Student: The target is a bacterial molybdopterin synthase sulfur carrier subunit. Its site sets greasy strand residues beside acidic side chains and exposed loop backbone, so a binder must cover the first without stranding the polar groups.

The target sequence is: MVKVHIPQLFRQQAGGATTVEATGTTLREIVADLVRQFPALENRVIDDAGIRPEILLAVGADEAFDANQAVAPGSEVFILPAIAGG

The starting design, a 79-residue minibinder, is: MSRVAREWRRLVRQLRVALRIFLAALRALLRSIRENGGPTRETFNNFQDIAGWFIYVPKEFPREKRRLRRMAARGEDDQ

Predicted complex (target, then binder):
């Protein structure tokens, strides 16, 4: 089980949830499980090309860049908005 | 012997990256306030999400310290 933190951007698509438990061994698998629970999130976090450019993913304290990155059980995943600081 | 130094470097790198991301979110918030006379709802929500993650980052340090202490205790039990 991995706890996934939902950003405000996707709060409605996630039924108002702030955290969701998901299963999977990679970020792609975890997000696929999240999409099974909340179909409105399909292709909003990860798509066929990888992590969406408007999304920042973090595993614990580490920013993630690879959708196929392994995620250890008991980890926390954070879905965050990517900030263009300009 | 250098495991502690390696773990320290990892924690420092994690903190540095987290600080960079937090400062980018803070700059975006301040820019929104300057340009719009106040924060937009979207910009404030984005900052809140990133700040929430940034607050989580220090929680990893106590768990890593406990893990390192357990590893050291096993090694020190060799007499």

Tutor: All structures and binding outcomes here are computed, not measured. At the start, the binder's second helix lays W53 and Y56 against the target's strands around F78, while its first helix reaches target L56, D62 and E63. Each trial edits the binder and is compared with the parent, the best design so far.

Student: Does L11->A + W53->Y + E60->Q bring about stronger binding than the starting design's?

Tutor: Yes, stronger binding is predicted, and this becomes the parent. Y53 keeps tryptophan's packing on target A58, F78 and L80 and its hydrogen bond to the G60 backbone, but no longer packs on A61. Neither A11 nor Q60 makes a lasting contact. Elsewhere, binder A24 meets target I83, and binder Q48 bonds to target Q8. No single edit can take the credit.

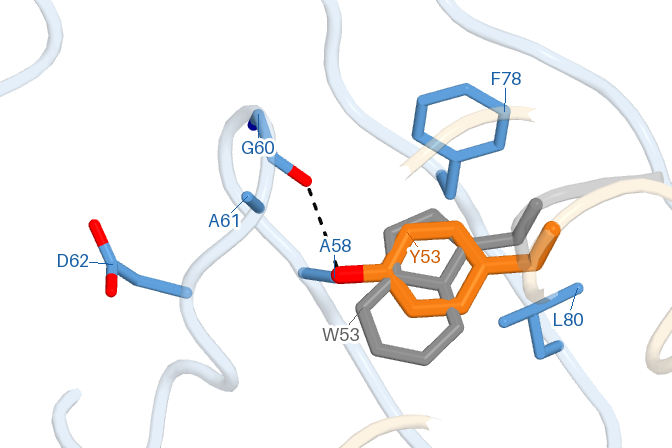
W53->Y near target A58, G60, F78 and L80, with the old side chain gray, the new one orange and target residues blue. Throughout, dashed lines are the polar contacts of just the one model drawn; some don't hold up in repeat predictions, and the text doesn't count them.

Student: Summarise the binding consequence of Y56->L.

Tutor: Greatly reduced binding is predicted, so the parent stays. Binder Y56 rests on target G60, E76 and F78, whereas the leucine variant has no reliable docked structure. A branched side chain probably cannot replace the ring's broad, flat surface.

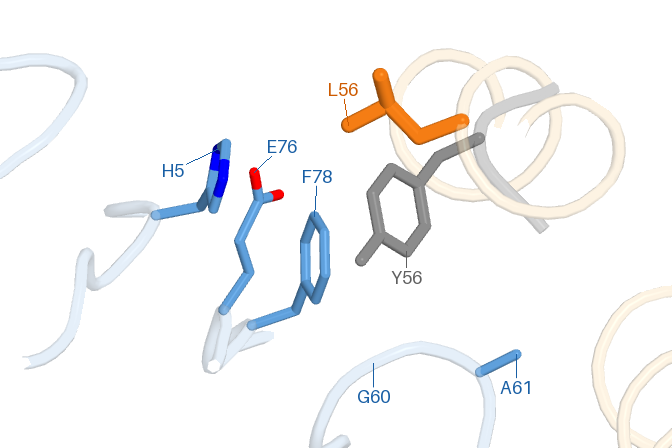
Y56->L beside target G60, E76 and F78.

Student: Is Q14->A likely to make the binder stickier?

Tutor: No, predicted binding is about the same, and Q14 stays. On the first helix, glutamine packs on target A61 and D62 and hydrogen-bonds to D62; alanine keeps only A61. Binder R10 gains a salt bridge to D62, and binder Q60 and F61 settle against A61, which may compensate.

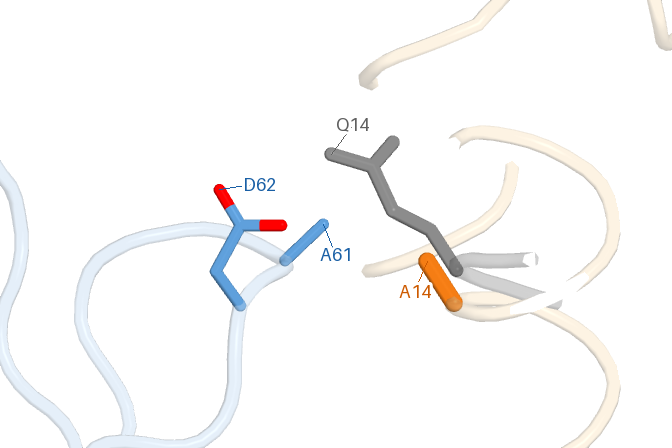
Q14->A beside target A61 and D62.

Student: Tell me what A25->K does to affinity.

Tutor: It lowers predicted affinity sharply and is dropped. Binder A25, on the first helix, only grazes target I83, and with lysine no convincing complex emerges. A long, charged side chain may fit poorly beside that nonpolar residue.

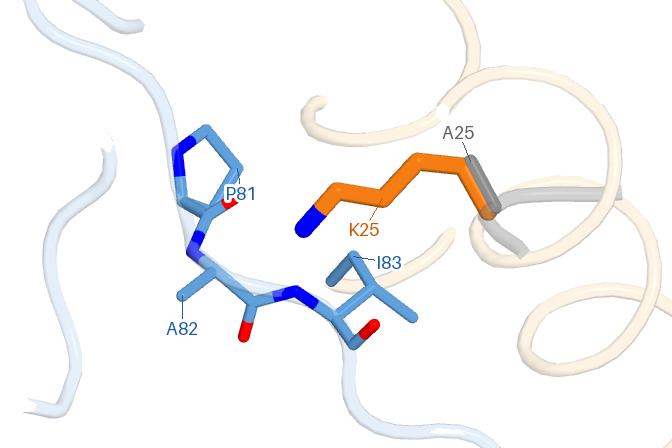
A25->K, overlaid on the parent's pose, near target P81, A82 and I83.

Student: Does Y53->E leave affinity intact?

Tutor: No, predicted affinity drops steeply, so tyrosine stays. The variant cannot be placed on the target with confidence. Glutamate presumably gives up the ring's packing on target A58, F78 and L80 and brings a charge onto a greasy patch, where shedding water is costly.

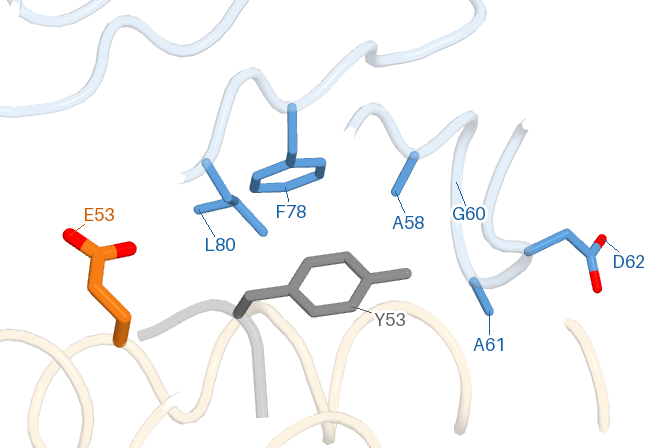
Y53->E, overlaid on the parent's pose, near target A58, G60, F78 and L80.

Student: I21->H: keep or toss?

Tutor: Keep; predicted binding improves greatly, giving a new parent. On the first helix, histidine preserves isoleucine's packing on target L56 and adds a hydrogen bond to target E63. A ring that both packs and donates a hydrogen bond plausibly suits this border between nonpolar and acidic surface.

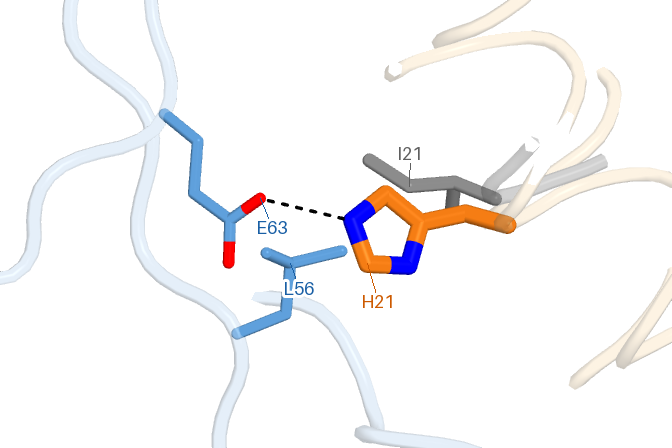
I21->H beside target L56 and E63.

Student: Does R10->Q + R31->H + N45->M + V57->M bind more strongly than the parent?

Tutor: No, predicted binding weakens greatly, and all four are dropped. In the parent, R10 forms a salt bridge with target D62, N45 packs on target Q8, V57 packs on target A61, and R31 has no stable contact. The variant has no trustworthy pose. Lost charge pairing or crowding by methionine could be responsible, but the edits cannot be separated.

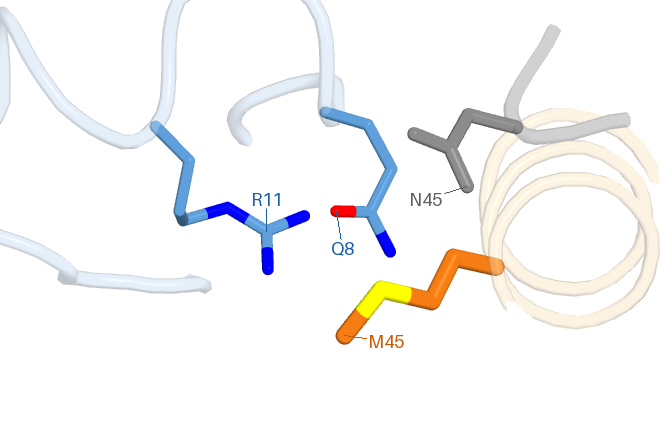
N45->M, overlaid on the parent's pose, near target Q8 and R11.

Student: What is the binding consequence of Q60->D?

Tutor: Much weaker predicted binding, so Q60 stays. This second-helix glutamine has no lasting contact, while aspartate packs on target G60 and A61 and bonds to the A61 backbone. However, binder Y56 loses its packing on target E76. The added negative charge may also sit badly near the loop carrying target D62 and E63. New contacts need not mean a better interface.

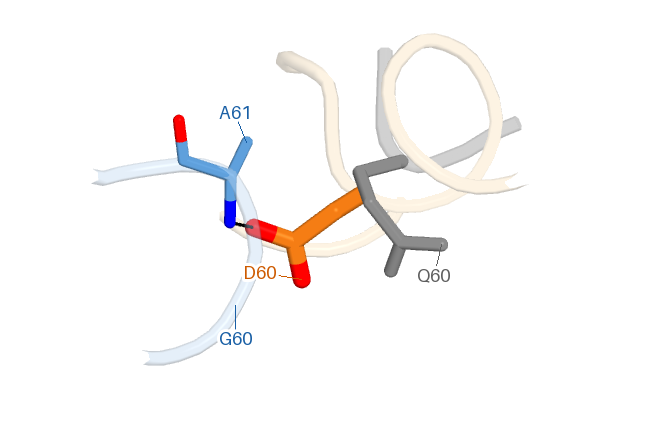
Q60->D beside target G60 and A61.

Student: Is Y53->H likely to make the binder stickier?

Tutor: No, it is predicted to be far less sticky, and is discarded. Histidine still packs on target A58, F78 and L80 and bonds to the G60 backbone, lacking only a bond that tyrosine makes to the A61 backbone in this parent. That hardly explains so large a loss. Perhaps the smaller, more polar ring covers the patch less well.

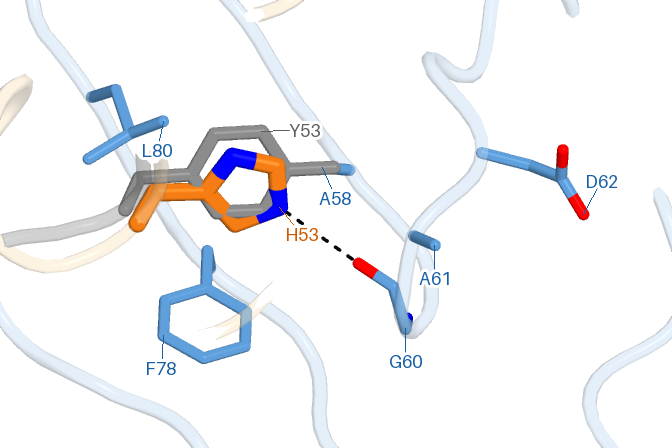
Y53->H near target A58, G60, A61, F78 and L80.

Student: Tell me what Q14->A + A25->I + Q48->M + Y56->F does to affinity.

Tutor: It lowers predicted affinity greatly, and the parent stands. No dependable pose remains to inspect. The edits remove Q14's hydrogen-bonding group from target D62, add bulk beside target I83, replace a light touch on target Q8, and strip the hydroxyl from the ring next to target E76. Q14->A alone was about neutral in an earlier parent, so suspicion falls on the others, without singling out phenylalanine.

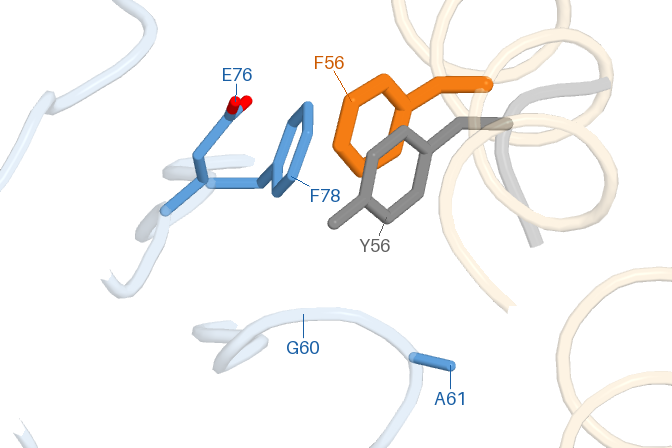
Y56->F beside target G60, E76 and F78.

Student: Does H21->I + N45->D + N46->D leave affinity intact?

Tutor: No, predicted affinity drops, and none is kept. I21 packs on target L56 but cannot bond to E63, and binder Y53 loses its bond to the target A61 backbone. On the second helix, the aspartates retain the asparagines' contacts, 45 with target Q8 and 46 with P81 and I83. Charge against those uncharged residues may cost something, though the change at 21 confounds that reading.

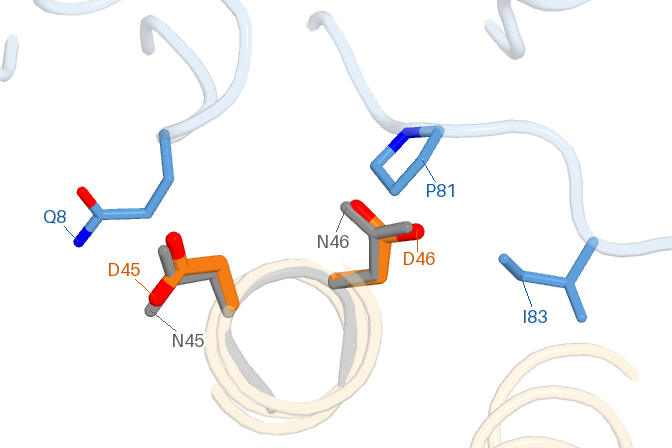
N45->D + N46->D near target Q8, P81 and I83.

Student: P58->V: keep or toss?

Tutor: Keep; predicted binding improves, and this is the new parent. Neither residue holds a contact with the target, yet binder D49 and the backbone of binder N45 gain hydrogen bonds to target Q8. Proline lacks the backbone NH that a helix needs, so removing it may let the second helix sit better.

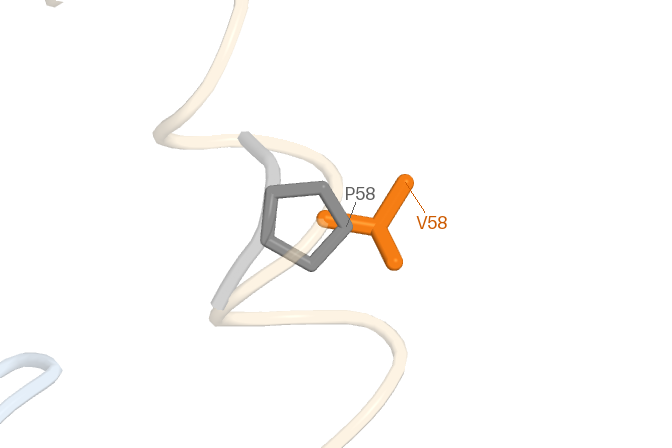
P58->V, with no target residue near enough to be drawn.

Student: Does R9->A + F44->L + Q48->L + P62->V bring about stronger binding?

Tutor: Yes, stronger binding is predicted, and all four carry forward. None of the new side chains touches the target consistently, and of the old ones only Q48 did, bonding to target Q8. That bond goes, along with the two just gained and binder D49's packing on Q8. The contacts do not explain the improvement; an effect on the binder's own fold is possible.

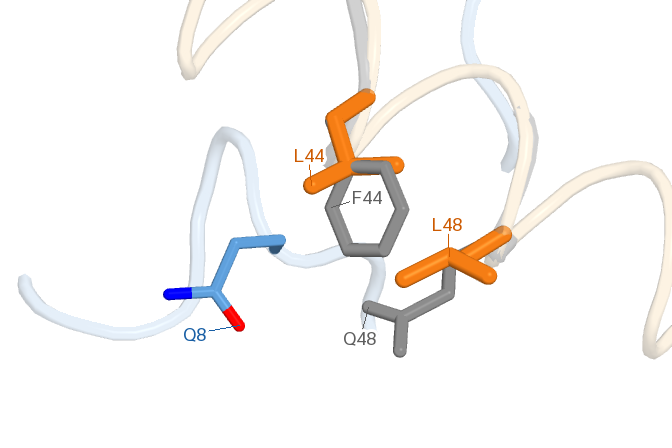
Q48->L + F44->L, shown with target Q8.

Student: Summarise the binding consequence of A25->Y.

Tutor: Reduced binding is predicted, so alanine stays. Where alanine merely brushes target I83, tyrosine packs on P81 and I83 and bonds to the P81 backbone. But binder N46 loses I83, and binder I50 loses P81. The ring seems to displace its neighbours, which, together with the lysine result, suggests little spare room.

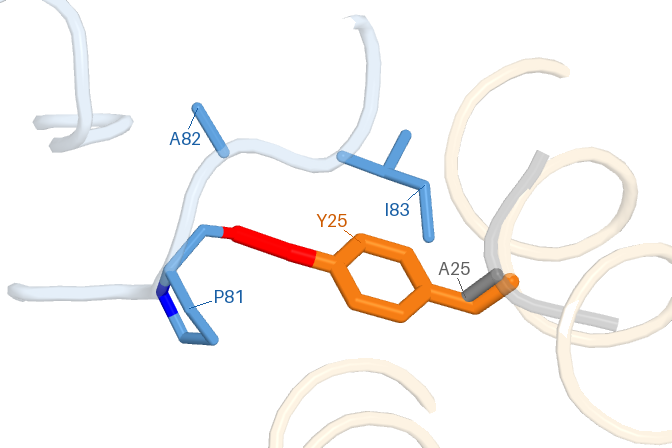
A25->Y beside target P81, A82 and I83.

Student: Is Q14->W + V17->H + D49->M likely to make the binder stickier?

Tutor: No, it is expected to be much less sticky, and is set aside. W14 retains glutamine's contacts with target A61 and D62, and H17, like valine, only skims target E63. M49 keeps target P7 and adds L80, but loses aspartate's bond to the Q8 backbone. Binder R10's salt bridge to D62 and binder I50's packing on P81 also vanish. Those losses may matter, but no one edit can be blamed.

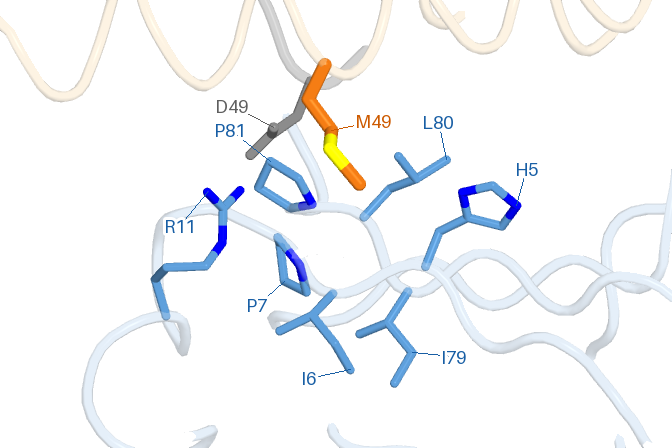
D49->M near target P7, L80 and P81.

Student: Tell me what H21->I does to affinity.

Tutor: It leaves predicted affinity about unchanged, and the parent keeps H21. Isoleucine still packs on target L56 and gives up the E63 hydrogen bond. Since histidine brought a large predicted gain earlier, its value apparently depends on the rest of the binder.

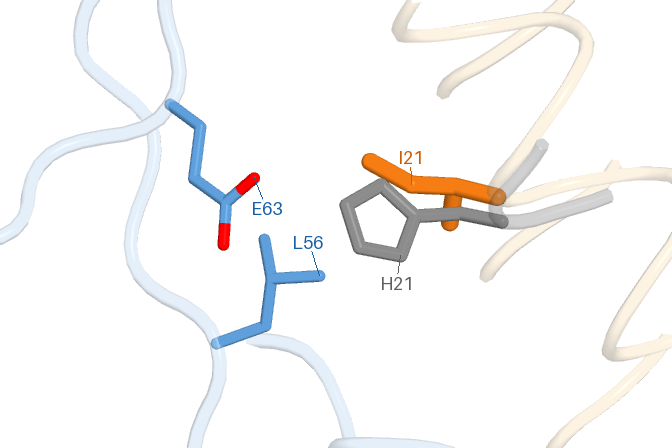
H21->I beside target L56 and E63.

Student: Which design is best overall?

Tutor: The one carrying R9->A + L11->A + I21->H + F44->L + Q48->L + W53->Y + P58->V + E60->Q + P62->V. It is predicted to bind far better than the start, with a confidently modelled interface.

Its sequence is: MSRVAREWARAVRQLRVALRHFLAALRALLRSIRENGGPTRETLNNFLDIAGYFIYVVKQFVREKRRLRRMAARGEDDQ

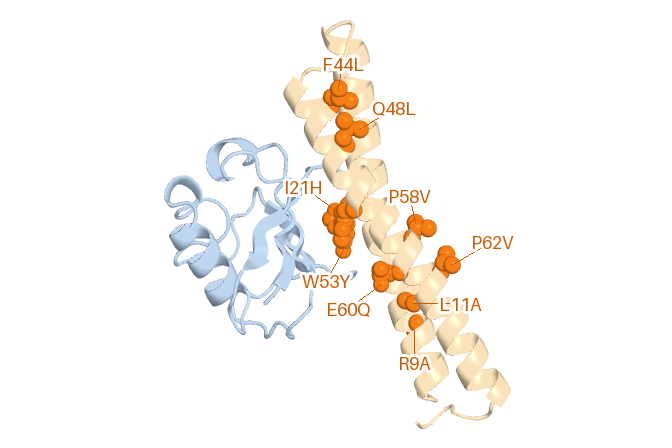
The final complex, with the target pale blue, the binder pale orange and side chains that differ from the start as orange spheres.

Student: So what does this target want from a binder?

Tutor: The predictions favor large aromatics on the second helix: Y53 over target A58, F78 and L80, bonding to the G60 backbone, and Y56 against target G60, E76 and F78. Binder N45, N46, D49 and I50 cover target P7, Q8, P81 and I83, and V57 meets target A61, though these positions are not tested singly.

On the first helix, the modelled interface pairs R10 and Q14 with target D62, though Q14 looks dispensable, and rests A24 on target I83. Position 21 suits a side chain that packs on target L56; histidine also reaches E63, with a benefit that depends on context. Away from the contacts, the predictions favor valine over proline at 58.

They argue against glutamate or histidine at binder position 53, leucine at 56, aspartate at 60, and bulky side chains at 25, even when the replacement adds contacts.